# Fitting a helical minibinder to an acyloxyacyl hydrolase

A tryptophan sits in a loop at one edge of this site, beside a sheet surfaced with alanines, leucines and phenylalanines. The target is an acyloxyacyl hydrolase from the PVC group, possibly a single domain of it, and the binder is a three-helix protein of 91 residues.

Target sequence: MRVDAGGGLYFGVGAGPQGGTLTEPDQYNAVVDLGYMFYSKEWTRVEFDLGAGVTWLGSNEHKDAVYAFSIIPALRLYFWNTASFRTYVMAAAGPTYLTESYLGNMELGGYFAFNDFVGVGVRFGEEEKWNATLGWRHISNAGLFRPNRGFDVPVYFLLGKKL

Starting binder: EEEEELAEFFEELMEALEDDDDDDDGDDDDDSDEEFAELIKAFIRFLHLVFDAAFKAAGDEEPPPETKKKLMKLMIEFFFALIKLFFIDFN

Structure prediction before any mutation:
Amino acid sequence: MRVDAGGGLYFGVGAGPQGGTLTEPDQYNAVVDLGYMFYSKEWTRVEFDLGAGVTWLGSNEHKDAVYAFSIIPALRLYFWNTASFRTYVMAAAGPTYLTESYLGNMELGGYFAFNDFVGVGVRFGEEEKWNATLGWRHISNAGLFRPNRGFDVPVYFLLGKKL
Amino acid sequence: EEEEELAEFFEELMEALEDDDDDDDGDDDDDSDEEFAELIKAFIRFLHLVFDAAFKAAGDEEPPPETKKKLMKLMIEFFFALIKLFFIDFN
Repeated sequence: MRVDAGGGLYFGVGAGPQGGTLTEPDQYNAVVDLGYMFYSKEWTRVEFDLGAGVTWLGSNEHKDAVYAFSIIPALRLYFWNTASFRTYVMAAAGPTYLTESYLGNMELGGYFAFNDFVGVGVRFGEEEKWNATLGWRHISNAGLFRPNRGFDVPVYFLLGKKL
Repeated sequence: EEEEELAEFFEELMEALEDDDDDDDGDDDDDSDEEFAELIKAFIRFLHLVFDAAFKAAGDEEPPPETKKKLMKLMIEFFFALIKLFFIDFN
């Protein structure tokens, strides 16, 4: 086992339509994330990470921003490795506090949610210190409360760097 | 369908984690690696429930009450177990 604890920064951005039809969505959302990974453990094909972060969410409907504060465990499954990079599928979900229960036209039944992410990415660079992931970020209460009209960001880029 | 692909992904995660465990001959690390692997398996089950609920919410379905209870239980158990493990490492 190489690393039981890590220090790393994460930065994410994303945007896209939600709801309605492709040509007439109910709204467009945008997200910016900044976070810190304070724990990491890797097995042969699986990596577990634990981080904390702050999320800004905006929509073209209703201009009030939503800030989210999350503790997010994540797993990476490595499926294709070369001398230059390693490729993974990533899934994450963690408890999250929201400053508003609305984003545009979408409403959650409270200020607690799960901040979910699934994507495909690569780990690369000197000592594999960089990682980049493309995926989908979703914030909802998983049906624990009503309503559960969650917030979708269908195109999301996550960039990480080990310090 | 997306539900089948999600289930396949989480099964592959489970198998990859178990393959590391099956290489045990009794001269390996301490018991904390086995406890942590079991914790991660519980986290995989939690992820499965969360993403399943997310896909059902897109269809405007409410999950059954037992699924809601199970989701909350798994989340609480996972994070308490993480805190306990880190607390032990702090000693």

All structures, and the effect of every swap, are predicted by computer rather than measured. Swaps are always in the binder, and each design is built from and compared with the reference, the best design so far.

## I40V+I44V+F46E

In helix 2, I40 lies against target F48 and L75, I44 against L75, and F46 against A93 and F114. The design ranks worse, with no reliable placement on the target. The valines probably loosen the packing, while glutamate brings charge to a nonpolar patch.

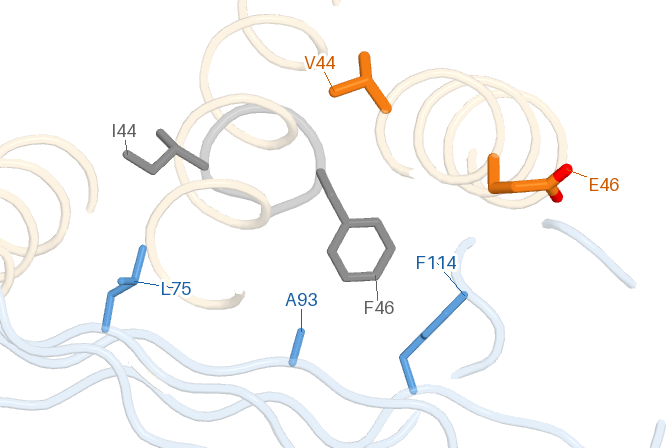
F46E and I44V overlaid on the reference pose, with old side chains gray, new ones orange, and target L75, A93 and F114 blue. Only one of the repeated predictions is pictured each time, with dashes for its possible hydrogen bonds; a bond that most other predictions lack is treated as absent in the text.

## F10Q+L13F+F46R

Binder F10 grazes target A91, L13 rests on target L77, and F46 covers target A93 and F114. This combination ranks worse, and its pose is uncertain. Arginine may replace the ring poorly, though either helix 1 swap could contribute.

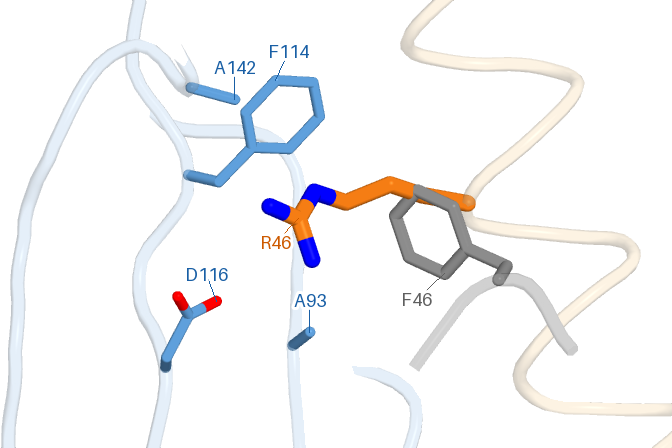
F46R with target A93, F114, D116 and A142.

## D33W+F43K+K68W

Binder D33 brushes target M1, while F43 nestles among target F48, P73, A74 and L75. Binder K68 touches target G143 and L144, hydrogen-bonding to the glycine's backbone. The result ranks worse and lacks a convincing pose. Burying lysine in a hydrophobic patch is one plausible cost.

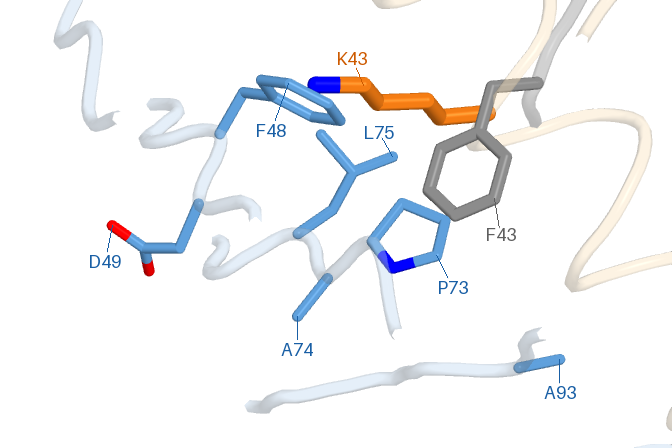
F43K overlaid on the reference pose, near target F48, P73, A74 and L75.

## L13Q+A16S

Both positions face target L77, with L13 against it and A16 just reaching it and target R45. The pair ranks worse, leaving no dependable contacts to inspect. Polar groups presumably suit the target leucine less well.

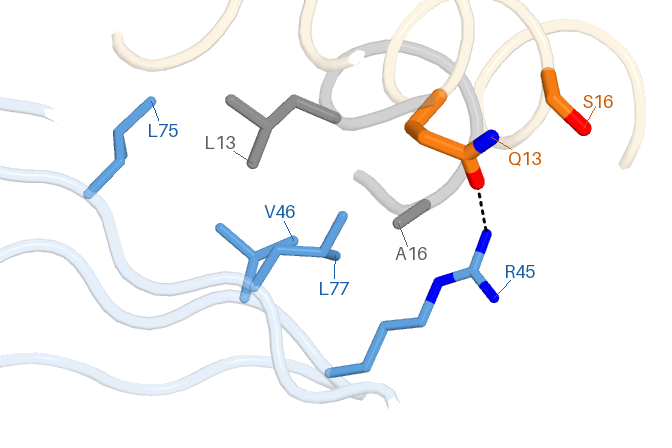
L13Q and A16S with target R45, V46, L75 and L77.

## D20S+L82A

Binder D20 meets target W43 and hydrogen-bonds to T44, while L82 in helix 3 covers target F48 and L50. With both shortened, the design ranks worse and cannot be placed reliably. Lost reach at either position could explain it.

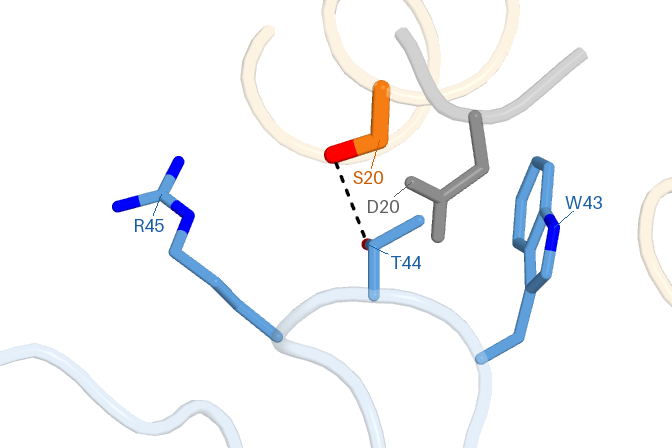
D20S beside target W43, T44 and R45.

## E12M+F43I

Binder E12 has no consistent partner, whereas F43 occupies the patch between target F48 and L75. The ranking is worse and the pose unresolved. Isoleucine is still hydrophobic, so the ring's size and flatness may matter, although E12M clouds that reading.

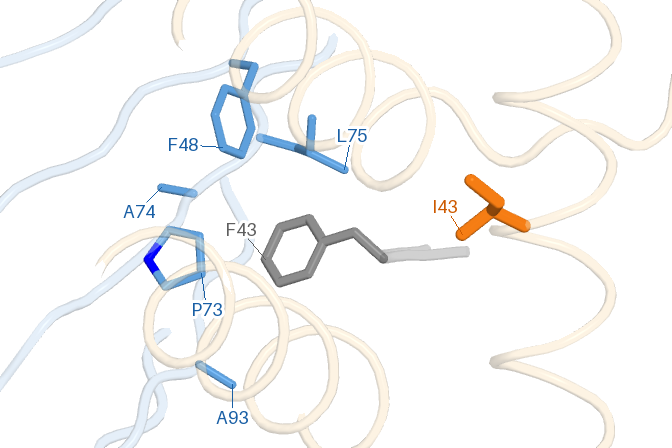
F43I overlaid on the reference pose, near target F48, P73 and L75.

## F43A+M72R

Here F43 gives up its ring beside target F48 and P73, and M72, which touches target L144, gains a charge. This design ranks worse, without a trustworthy pose. Alanine would likely leave a hollow, and arginine may sit poorly against leucine.

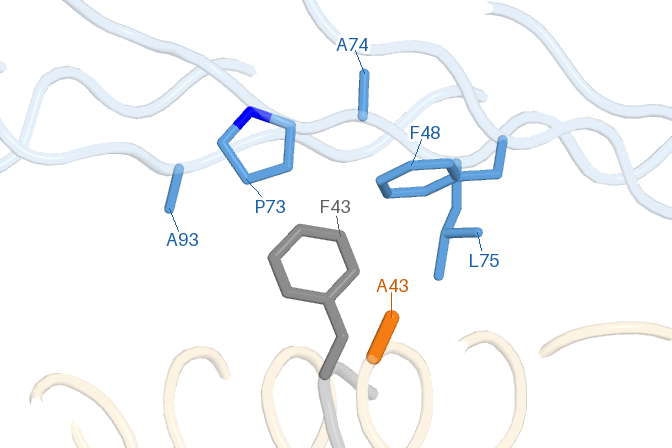
F43A overlaid on the reference pose, near target F48, P73 and L75.

## F46Y+L47D

Binder F46 contacts target A93 and F114, and L47 lies along target A91, A92 and A93. The design ranks better and becomes the reference. Y46 keeps the ring's contacts, and both new side chains hydrogen-bond to the backbone of target A93. Binder V50 gains target F114, while K68 loses target G143.

The small alanines may leave the strand's backbone accessible to polar groups. Tyrosine can use that while remaining aromatic, unlike glutamate or arginine at 46, but neither swap is tested alone.

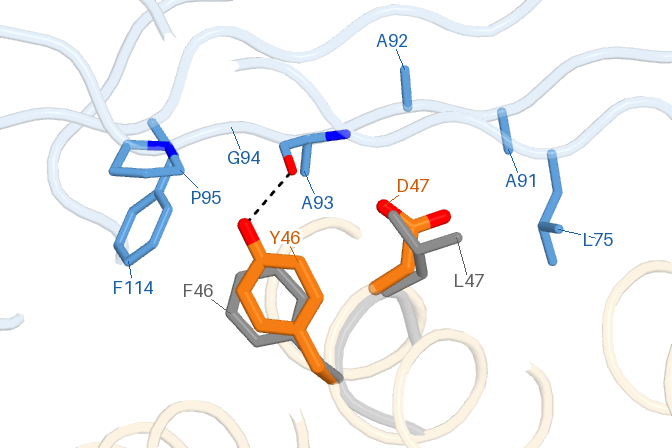
F46Y and L47D with target A91, A92, A93 and F114.

## D47M+A57S

Binder D47 bonds to the backbone of target A93, and A57 skims target N148. The ranking is essentially unchanged, so the reference stays. M47 settles against target L75, A91 and A92, and S57 hydrogen-bonds to the backbone of target N148. These gains may offset the lost bond, suggesting that aspartate is not essential at 47.

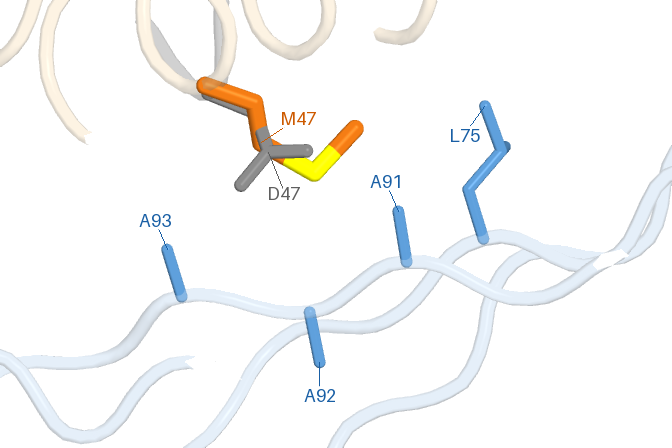
D47M with target L75, A91, A92 and A93.

## D24V+D33N

Binder D24 makes no lasting contact, and D33 only brushes target M1 and K41. This pair ranks better and is carried forward. N33 now leans on target W43, while V24 finds no regular partner. Binder I40 gains target V46 and F90 gains target Y39, but binder F9, L17 and L82 lose their packing with target A91, W43 and L50, respectively. A neutral amide may suit the tryptophan better than a carboxylate does, though V24 could help indirectly.

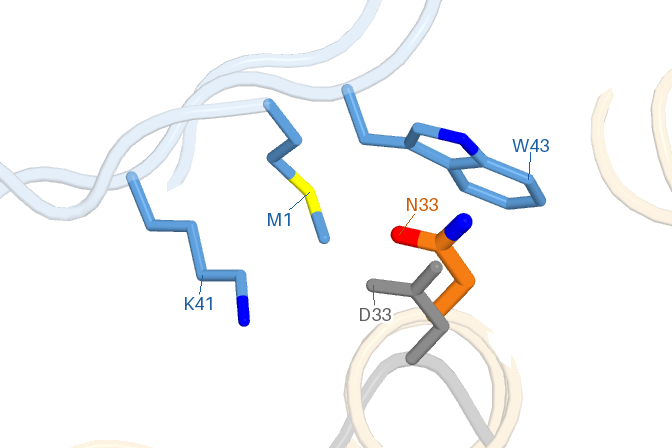
D33N with target M1, K41 and W43.

## L39M+F86S

Binder L39 rests on target F48, and F86 on target Y39. The design ranks far worse, and no clear pose emerges. Serine cannot reproduce the aromatic contact, and a more flexible methionine may add to the cost.

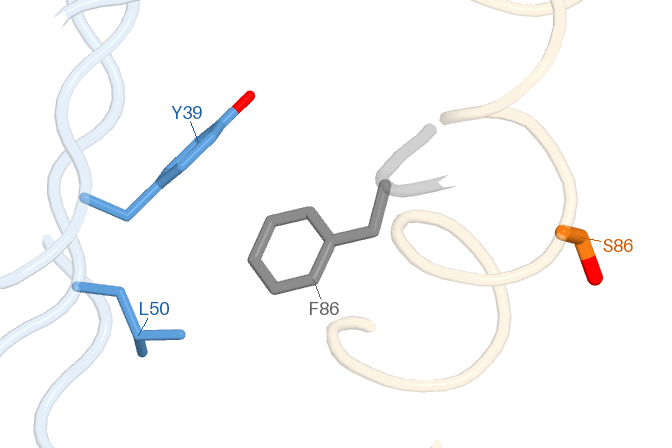
F86S overlaid on the reference pose, near target Y39 and L50.

## L17Y+F51V

In the reference, L17 just reaches target V46, and F51 spans target D116 and W136. Together the swaps rank far worse, with the binder's position uncertain. Valine is probably too short for that span, and tyrosine could crowd helix 1.

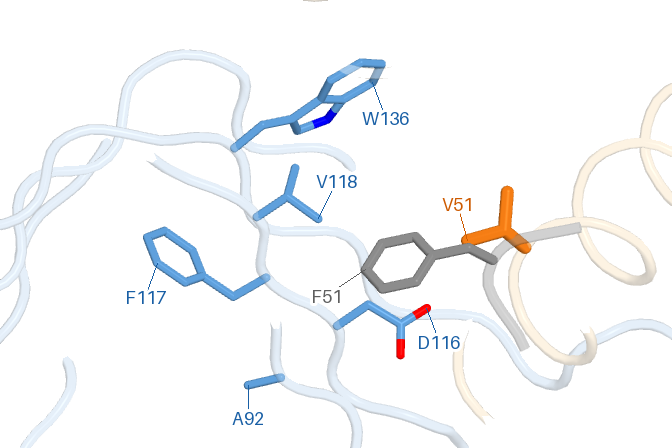
F51V with target D116, F117, V118 and W136.

## D47M+K68F

Binder D47 now only grazes target A91 through A93, while K68 lies against target L144. This ranks far worse and yields no credible pose. Since D47M was tolerated earlier, albeit in another background, suspicion falls on K68F. A rigid ring may fit this loop poorly, consistent with the design containing K68W.

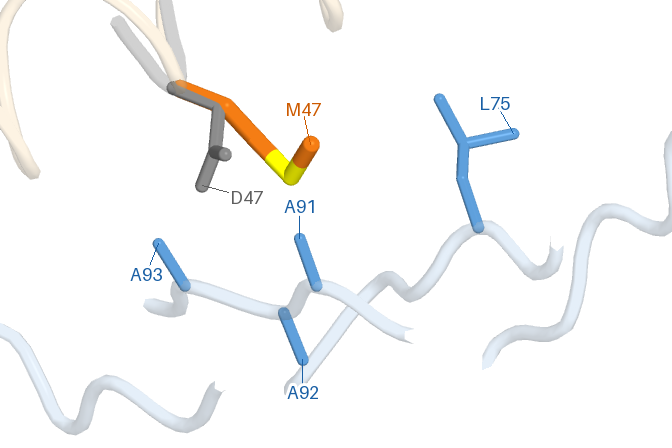
D47M beside target L75, A91, A92 and A93.

## A57S+F86I

Binder A57 touches target N148, and F86 touches target Y39. The design ranks about level with the reference and is not kept. S57 adds a hydrogen bond to target N148, I86 has no stable contact, and binder L82 regains target L50. Gains and losses may cancel, so the ring at 86 seems dispensable in this combination.

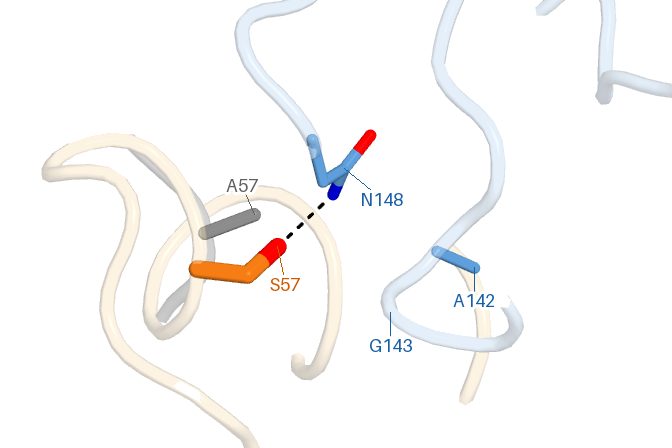
A57S with target A142, G143 and N148.

## L13M+I40L

Binder L13 meets target L77, and I40 fits against target V46, F48 and L75. The pair ranks far worse. M13 spreads across target L75, R76 and L77, while L40 loses L75. Binder F9 and L85 pick up target A91 and Y39, respectively. These contacts do not explain so large a drop.

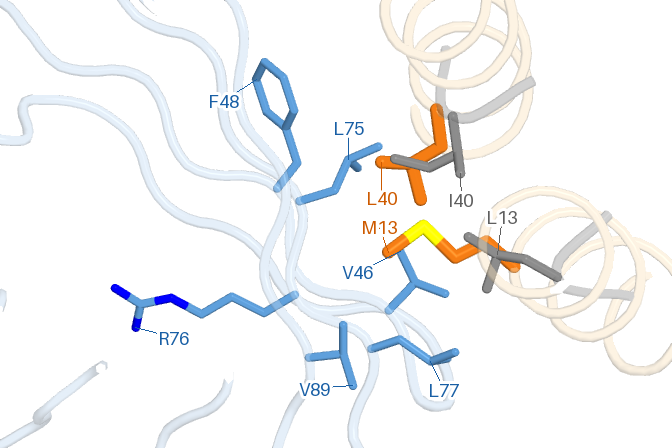
L13M and I40L with target V46, F48, L75, R76 and L77.

## F51H+A57L

Binder F51 lies over target D116 and W136, and A57 sits against target N148. The outcome is a far worse ranking, without a reliable pose. Histidine may be too small or polar for the first site, and leucine too bulky for the second.

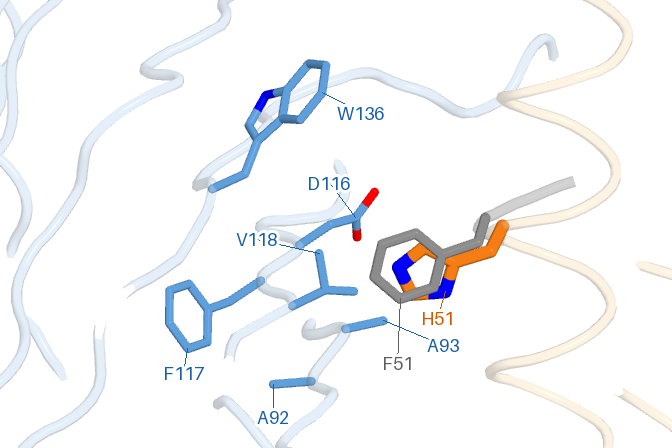
F51H with target D116, F117, V118 and W136.

## D20Y+N33D+A54Q

Binder D20 lightly touches target W43 and T44, N33 rests on that tryptophan, and A54 skims target D116, H138 and S140. The design ranks worse. Yet Y20 meets target W43, and Q54 hydrogen-bonds to target D116 and S140 while contacting H138 and A142. D33 largely lets go of the tryptophan, so restoring its charge may outweigh the added contacts, though the swaps cannot be separated.

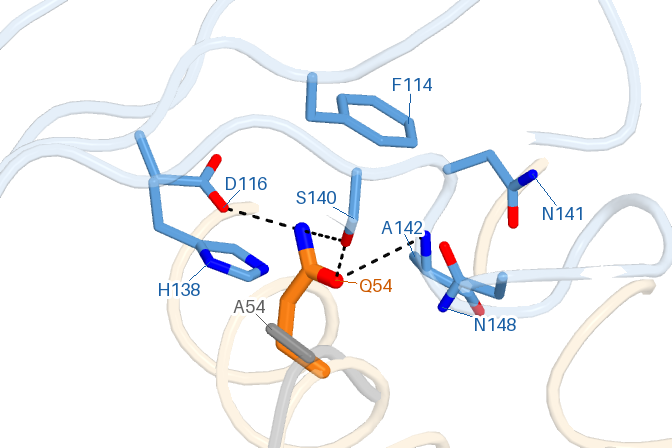
A54Q with target D116, H138, S140 and A142.

## D21E+D23E+A57S

Binder D21 grazes target W43, D23 has no regular partner, and A57 touches target N148. This design ranks far better and becomes the reference. E23 hydrogen-bonds to target T44 and S57 to target N148, while E21 still only brushes the tryptophan. Binder A16 gains target R45 and L77, F9 regains target A91, and I40 loses target V46.

Both earlier designs with A57S ranked level, which points toward the glutamates without isolating them. The extra methylene at 23 plausibly lets helix 1 reach the loop and seat more closely.

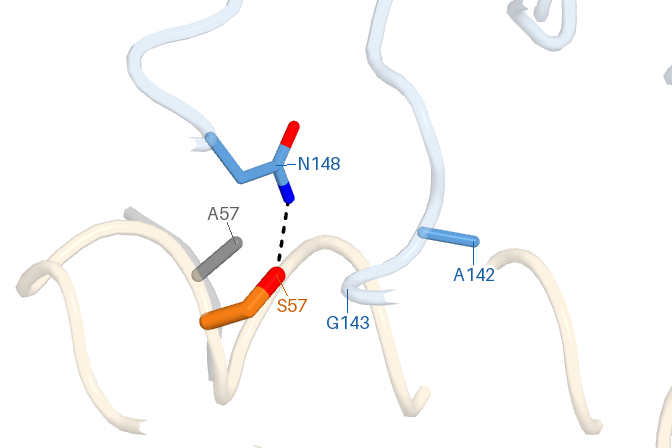
A57S beside target A142, G143 and N148.

## The design with D21E+D23E+D24V+D33N+F46Y+L47D+A57S

Best sequence overall: EEEEELAEFFEELMEALEDDEDEVDGDDDDDSNEEFAELIKAFIRYDHLVFDAAFKSAGDEEPPPETKKKLMKLMIEFFFALIKLFFIDFN

It ranks far better than the start, and its interface is predicted with confidence.

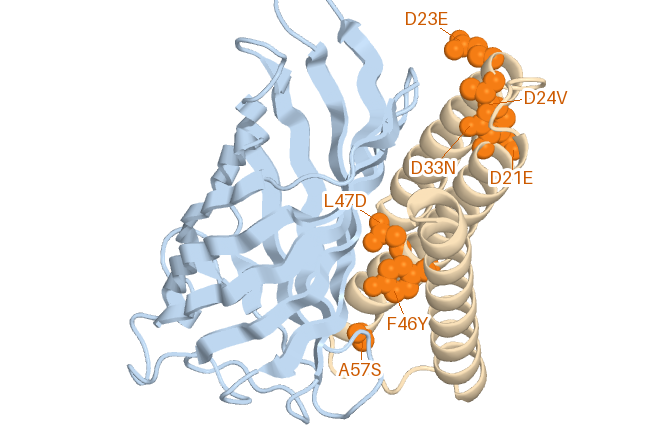
The final complex, with the target pale blue, the binder pale orange and side chains changed from the start as orange spheres.

## What this target wants

The predictions favor a closely fitted hydrophobic center. Binder F36, L39, I40, F43, F78 and L82 surround target F48, with L13 against target L77. Rings appear preferred at binder 43, 46 and 51, and tyrosine at 46 also reaches the target backbone. Position 47 seems more permissive, accommodating aspartate or, in one background, methionine.

At the rim, they favor polar side chains of suitable length: glutamate at 23 for target T44, neutral asparagine at 33 for target W43, a small residue at 57 for target N148, and lysine at 68 beside target L144.

They disfavor designs with charge at 43 or 46, smaller replacements for F43 or F51, aromatics at 68, or polar swaps facing target L77. Even the conservative L13M+I40L is predicted to be costly. Because every design combines swaps, each single-position preference remains an inference.